Interviewer: What is the target?

Designer: A YjgF family translation initiation inhibitor, paired here with a two-helix minibinder of 64 residues. Every structure and binding effect we discuss is computed, not measured.

Interviewer: The target sequence is: MRSKTLSQNIQAFNLYNPSQLFNPKAFAFSHVAEVRHFNRTLHVSGQGGQNIHGQLSADFSTQLQQCFDNIQYILQDRAATLADIAVLKIYIVDHNTKKHQLLIEIMQQLWQGLEFPACTLIPVPCLALSGMQIEIEATAYTL

The binder starts as: DKEDIIKNIKALIRQIVQIIKNAIKMEKNKANGGMTDRSKKGTKEAIDSRLSAITELLKQLKEQ

Here is the predicted structure of the unmutated complex.
């Protein structure tokens, strides 16, 4: 008998939400990512909203989408996907409830059919380059 | 049980669709062409692993 199902072998980690804590699903995160066995870890440098030409949109939603596009490009180049992300750190300039809702919506679409990674959202005064409104750091683990 | 197996197959299919959509974006965003050979290989491997998982889950479903 196999020690776990094929579905349990898709990800190199398990995501937990203890029943003693509030349910974080509405906020698009999990309380814990537990990593026991993996072949690679991928530490993705924080991604801003720059396109391939280094240009930043003035629009927060466009920068947000580009951050995740850039992360996906990096991961797929290394034979990984968003499903391999165990931990996110999200840095937002001038954070507010509208920006928070936009983040939740995109994460709900991107992680459809998956549990959400562990995540910290950190409001910051500014980021490395003028016009950056958001930066996303990801840590992935692959089987 | 059967419901869990079906749920996992559906999730894997959605992940494959996401991977393909991302590959299409990658092709459109390249200044002088489509995806690099490395990105094409990475995309193929991600799809293949999910297809393999679906095949195994379908085998499990048939055995029930």
């Amino acid at each position: 008998m196999r020690s776990k199902t094929l579905s349990q072998n898709i990800q190199a980690f398990n995501l937990y939400n203890p029943s003693q804590l509030f349910n974080p699903k509405a906020f698009a995160f999990s309380h814990v990512a537990e990593v026991r066995h993996f072949n690679r870890t991928l530490h993705v440098s924080g991604q801003g909203g720059q396109n391939i030409h280094g240009q930043l949109s003035a629009d927060f939603s466009t920068q947000l989408q580009q951050c995740f596009d850039n992360i996906q490009y990096i991961l797929q180049d290394r034979a990984a996907t968003l499903a391999d992300i165990a931990v996110l750190k999200i840095y937002i300039v001038d954070h507010n409830t509208k920006k928070h809702q936009l983040l939740i919506e995109i994460m709900q679409q991107l992680w459809q059919g998956l549990e959400f990674p562990a995540c910290t959202l950190i409001p910051v005064p500014c980021l490395a380059l003028s016009g950056m409104q958001i930066e996303i750091e990801a840590t992935a683990y692959t089987l | 049980d059967k419901e869990d197996i079906i749920k996992n197959i559906k999730a894997l299919i959605r992940q494959i669709v996401q991977i393909i959509k991302n590959a299409i974006k990658m092709e459109k965003n390249k200044a002088n062409g489509g995806m690099t050979d490395r990105s094409k290989k990475g995309t193929k491997e991600a799809i293949d692993s999910r297809l393999s998982a679906i095949t195994e889950l379908l085998k499990q479903l048939k055995e029930q």

Where does it sit?

Designer: Along the target helix bearing D69, Q72, Y73, Q76 and D77, a largely polar surface with an aromatic ring at its centre. It also reaches target loops at A79 and T81, at I10, and at Q112 and L114. Each round alters the best binder so far, the working design.

Interviewer: Would N22→D/R50→M count as affinity maturation?

Designer: No, it erodes predicted affinity. Binder N22 hydrogen-bonds to target Q72 and Q76, and binder R50 to target T81. Aspartate brings negative charge toward an already acidic helix, and methionine cannot donate a side-chain hydrogen bond. Either could hurt, but the variant has no reliable placement to check.

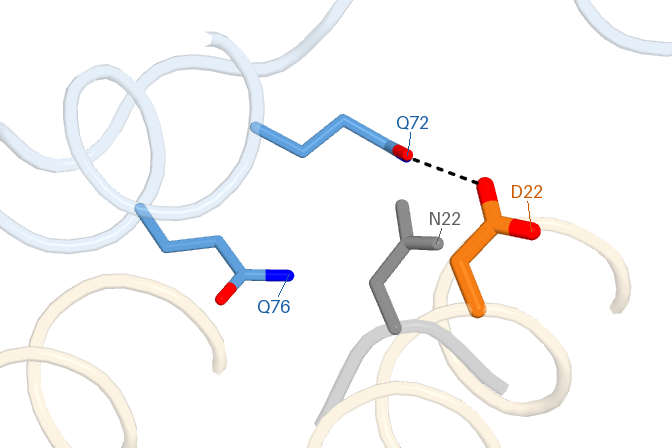
N22→D beside target Q72 and Q76, with the old side chain gray, the new one orange and target residues blue. Only one of the repeated predictions is pictured each time, with dashes for its possible hydrogen bonds; the text follows the consensus of the predictions, so the two can differ.

Interviewer: True or false: Q15→S/N29→S changes binding very little.

Designer: False; modelled binding deteriorates. Binder Q15 rests against target L114, while N29, in the binder's loop, grazes target I52. Serine may be too short to reach, though the new arrangement is uncertain.

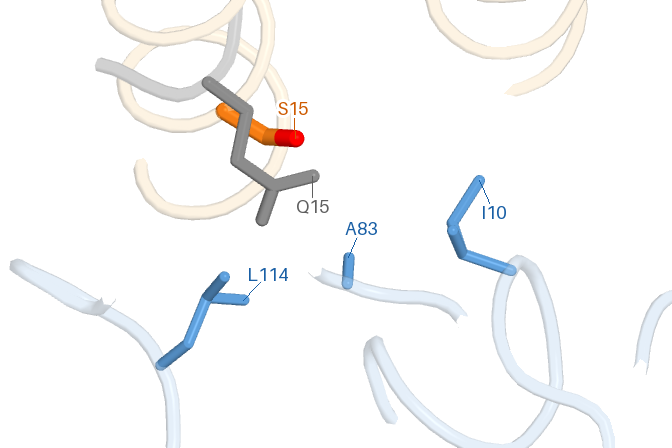
Q15→S with target I10, A83 and L114.

Interviewer: Is S39→K/R50→K favourable for binding?

Designer: No, the prediction is unfavourable. Binder S39 and R50 hydrogen-bond to target D77 and T81 respectively. Lysine near an aspartate sounds attractive, but complementary charge also needs suitable geometry, and no convincing complex emerges.

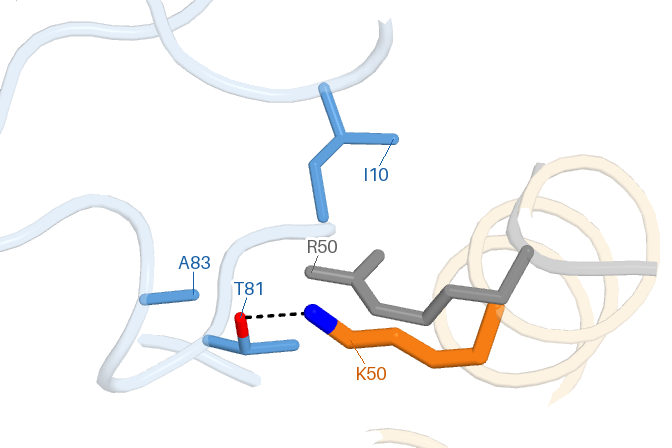
R50→K with target I10, T81 and A83.

Interviewer: Does T43→Y/A53→W tend to improve or spoil binding?

Designer: It tends to spoil it in the model. Binder T43 hydrogen-bonds to target Q76, and binder A53 has no lasting contact. The big rings may be hard to accommodate, but where they would lie is unresolved.

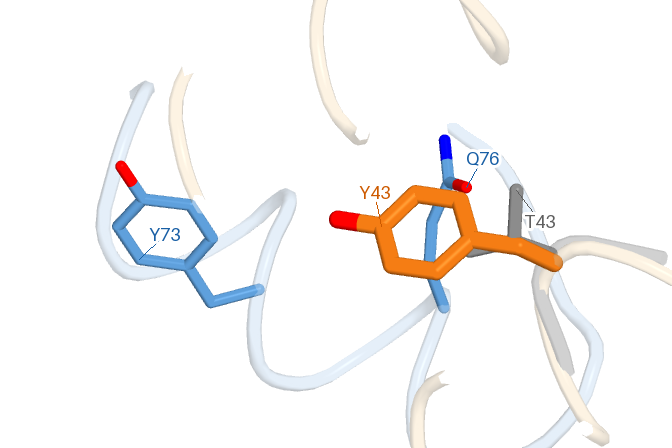
T43→Y with target Y73 and Q76.

Interviewer: Would N8→Q/M26→V make a stronger or weaker binder?

Designer: Weaker, by prediction. Binder N8 has no regular partner, whereas binder M26 lies against target Y73. Short, branched valine may cover that ring less well and is less comfortable in a helix, although there is no trustworthy structure to confirm a cause.

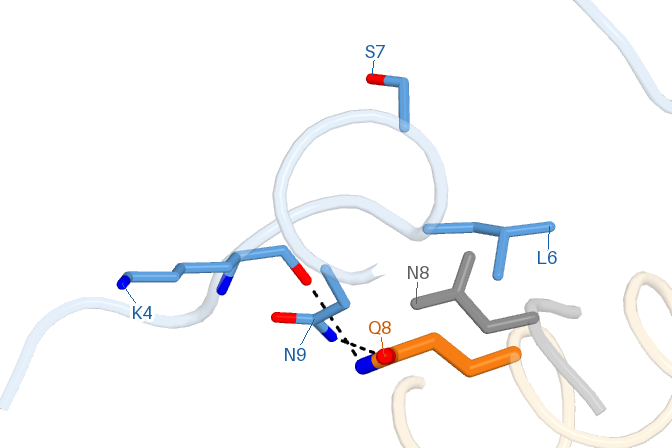
N8→Q with target K4, L6, S7 and N9.

Interviewer: What happens when the binder carries Q15→S/E56→Y?

Designer: Binding is expected to deteriorate. Binder E56 has no steady contact to lose, so suspicion falls again on shortening Q15 beside target L114. The variant cannot be placed with confidence, however, and the tyrosine could contribute.

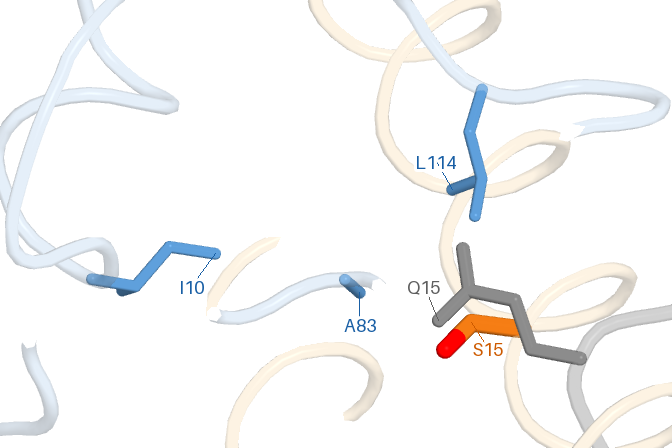
Q15→S near target I10, A83 and L114.

Interviewer: Would Q15→S/G42→V mature affinity?

Designer: No, computed affinity falls. Binder G42 just brushes target Q76 and A79, so valine might crowd them, though its position is unclear. Every pair containing Q15→S has fared worse, which suggests a problem without isolating it.

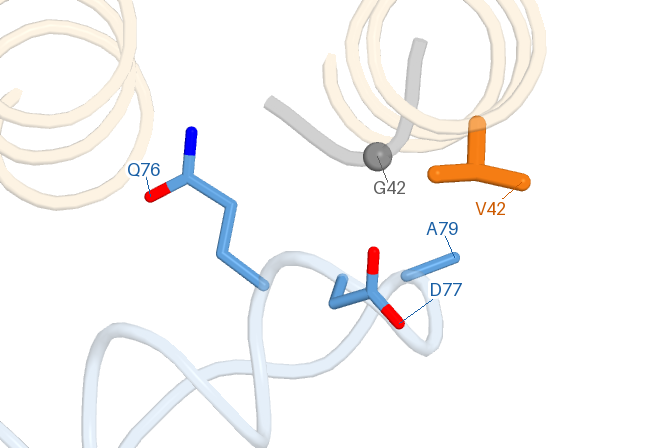
G42→V with target Q76, D77 and A79.

Interviewer: True or false: N8→Y/R50→Y makes little difference to binding.

Designer: True, as predicted. Unlike the asparagine, binder Y8 engages target L6, S7 and L114, hydrogen-bonding to the L6 backbone. Binder Y50 keeps the bond to target T81 and meets target I10, but binder L12 loses its own contact with I10. Added contacts need not mean a net gain, and the starting sequence remains the working design.

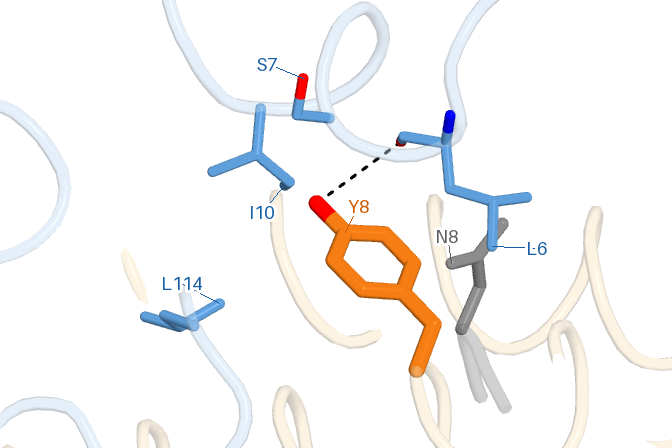
N8→Y with target L6, S7, I10 and L114.

Interviewer: Is S39→Q/Q60→E a favourable change?

Designer: Yes, and the predicted gain is large. Binder S39 hydrogen-bonds to target D77; the longer Q39 lies across target Y73, Q76 and D77 and bonds to the Y73 backbone. Binder E60 only skims target S3, L6 and S7, where Q60 has no stable contact. Glutamine's reach and amide tip seem the likelier explanation, though the pair is not separated.

Elsewhere, binder R14 gains a bond to the target G113 backbone, while hydrogen bonds from binder N22 and T43 to target Q76, and from binder R50 to target T81, disappear. Both substitutions enter the working design.

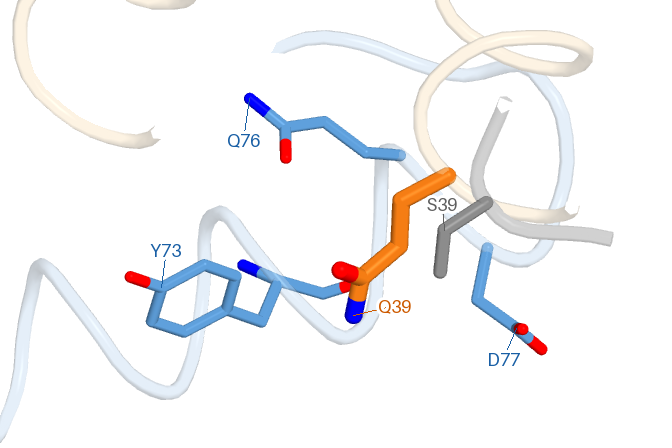
S39→Q with target Y73, Q76 and D77.

Interviewer: Does M26→Y/Q39→H improve binding or spoil it?

Designer: It is predicted to spoil it. Binder M26 spans target Q72, Y73 and Q76, but tyrosine retains only Y73. Binder H39 keeps glutamine's neighbours and bonds to the target backbone at Y73 and D77. The whole binder shifts, however, parting its R14 from target G113 and breaking its Q15 bond to target Q11. Rigid rings may fit locally at a cost to distant contacts.

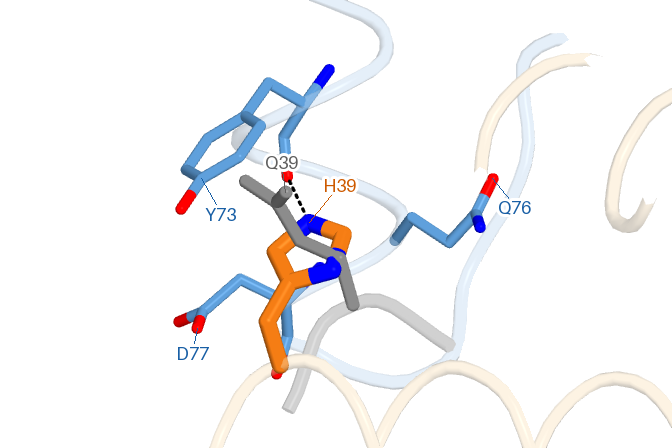
Q39→H with target Y73, Q76 and D77.

Interviewer: Stronger or weaker with K10→E/R38→T?

Designer: Weaker, in the model. Binder position 10 stays clear of the target either way. Binder T38 still touches target D77 but lacks arginine's salt bridge, and binder L57 loses target S7. Giving up a polar interaction at D77 without a replacement may matter, as may making the binder more negative near an acidic surface.

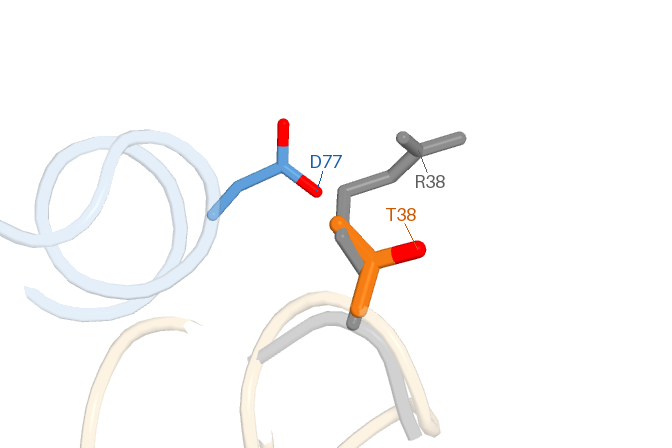
R38→T with target D77.

Interviewer: What happens to binding with M26→V/Q39→M?

Designer: It is predicted to deteriorate sharply. Binder V26 touches target Y73 but no longer Q72 or Q76, and its backbone bond to Y73 is gone. Binder M39 covers the same residues as glutamine without bonding to the target Y73 backbone. This patch seems to need reach from position 26 and a polar tip from 39, though their shares of the loss are unknown.

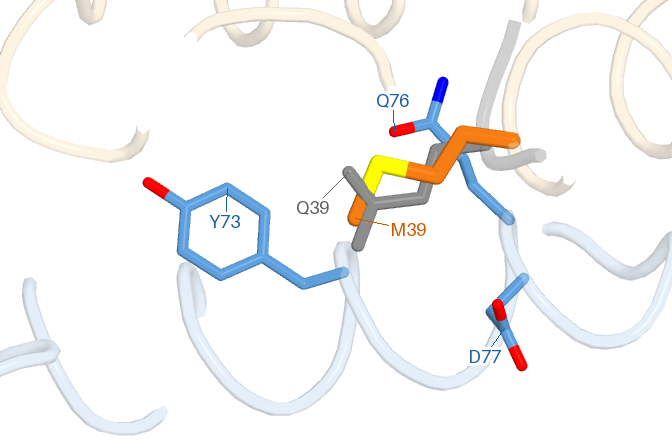
Q39→M with target Y73, Q76 and D77.

Interviewer: Would A11→K/M26→L be an affinity-maturing change?

Designer: Yes, predicted affinity rises. Binder A11 hardly reaches target I10; lysine lies against it and forms a salt bridge with target E115, using both its hydrocarbon stem and its charge. Binder L26 keeps target Q72 and Y73, trading Q76 for D69. Leucine branches farther from the backbone than valine, which may preserve that broad coverage. Both substitutions are carried forward.

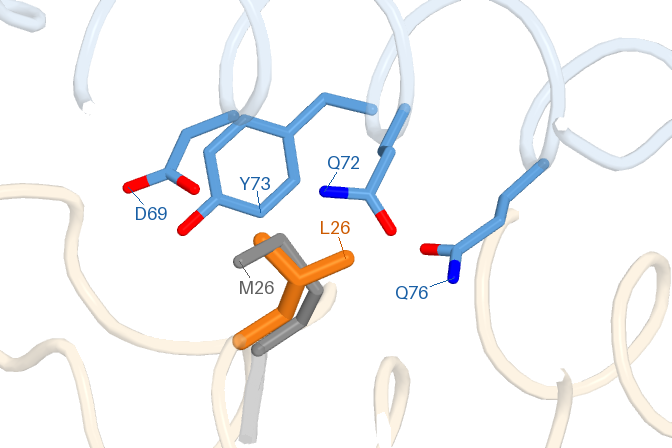
M26→L with target D69, Q72, Y73 and Q76.

Interviewer: True or false: against the working design, K25→Y/N32→L changes binding very little.

Designer: True, according to the prediction. Binder K25 by now only grazes target Q109, whereas tyrosine contacts and hydrogen-bonds to target D69. In the binder's loop, L32 leans on target I52 but gives up asparagine's bonds to target Q66 and the I52 backbone, along with its Y73 contact. Gains and losses plausibly cancel, and neither substitution is kept.

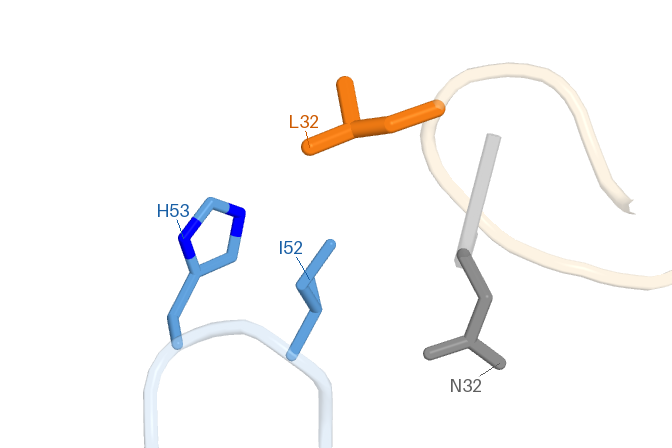
N32→L near target I52 and H53, with the old binder overlaid on the new pose.

Interviewer: Could you say whether Q18→N/R38→Q is favourable?

Designer: Yes, it is computed to be favourable. Binder Q18 bonds to the target Q109 backbone and touches L110, Q112 and L114; the shorter N18 bonds to the target Q112 backbone instead. Binder Q38 exchanges the salt bridge with target D77 for a bond to its backbone, which threonine does not make. So the salt bridge appears replaceable by another polar contact. Both join the working design.

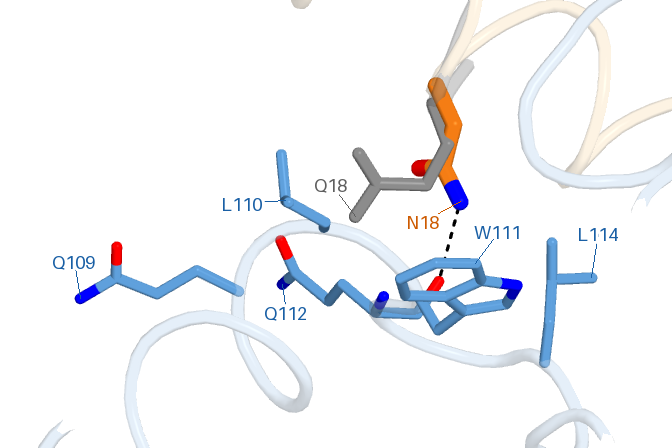
Q18→N with target Q109, L110, Q112 and L114.

Interviewer: Does I19→T/A53→I tend to improve or spoil binding?

Designer: It tends to improve modelled binding. Binder T19 sits against target T81 just as isoleucine does. Binder I53 reaches target I10, which alanine does not, and binder R50 regains its bond to T81. A moderate hydrophobic side chain may suit position 53 better than the earlier tryptophan, though each comes with another substitution. This pair is retained.

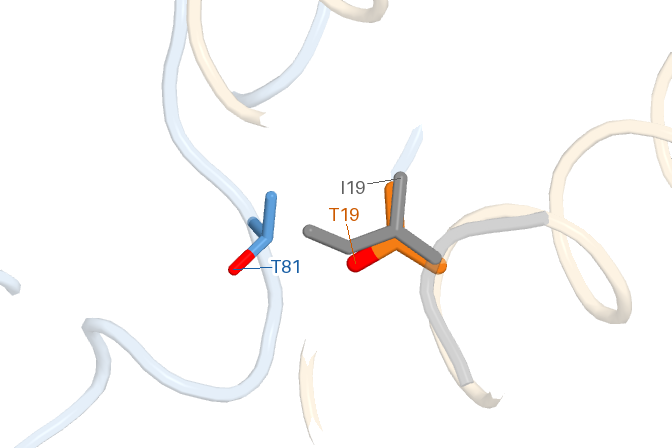
I19→T with target T81.

Interviewer: With L12→I/G42→M, would you call the binder stronger or weaker?

Designer: Weaker, by prediction. Binder position 12 touches target I10 either way. Binder M42 settles against target D77 and A79, where glycine offers little, but binder Q38 stops packing against D77. Methionine may compete with that neighbour for space, consistent with the earlier valine result. The pair is dropped.

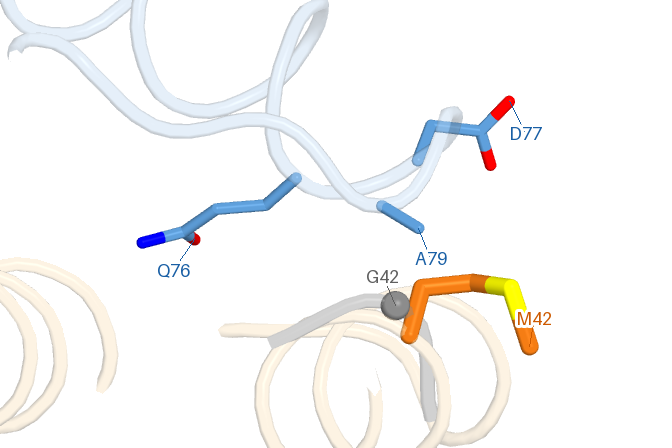
G42→M with target Q76, D77 and A79.

Interviewer: Which design comes out best overall?

Designer: The one carrying A11→K/Q18→N/I19→T/M26→L/R38→Q/S39→Q/A53→I/Q60→E. It is predicted to bind far better than the start, with a confidently modelled interface.

Its sequence is: DKEDIIKNIKKLIRQIVNTIKNAIKLEKNKANGGMTDQQKKGTKEAIDSRLSIITELLKELKEQ

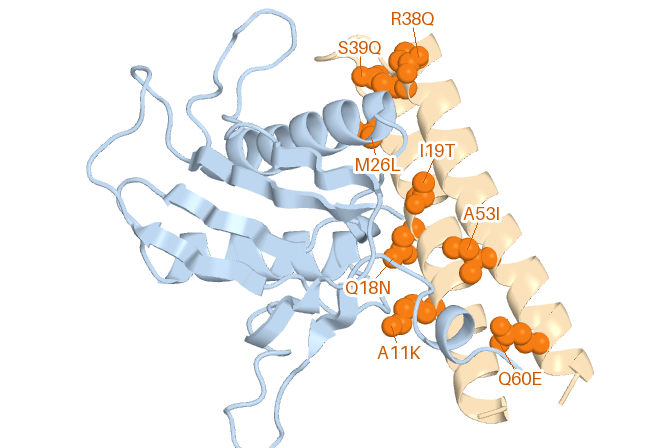
The final complex, with the target pale blue, the binder pale orange and side chains that differ from the start as orange spheres.

Interviewer: What does this target want from a binder?

Designer: Around target Y73, the predictions favour leucine at binder position 26 for broad coverage and glutamine at 39 for packing plus a backbone hydrogen bond. Amides at binder 38 and 18 likewise reach the target backbone, at D77 and Q112. Around target I10, they favour aliphatic packing from binder L12, I53 and L57, with binder K11 extending to target E115. They also retain binder Q15 against target L114, binder N22 at target Q72, and binder T19 and R50 at target T81.

They lean against serine at binder 15, valine or tyrosine at 26, threonine at 38, lysine, histidine or methionine at 39, and added bulk at 42. Because the substitutions all come in pairs, each preference for a single position remains an inference.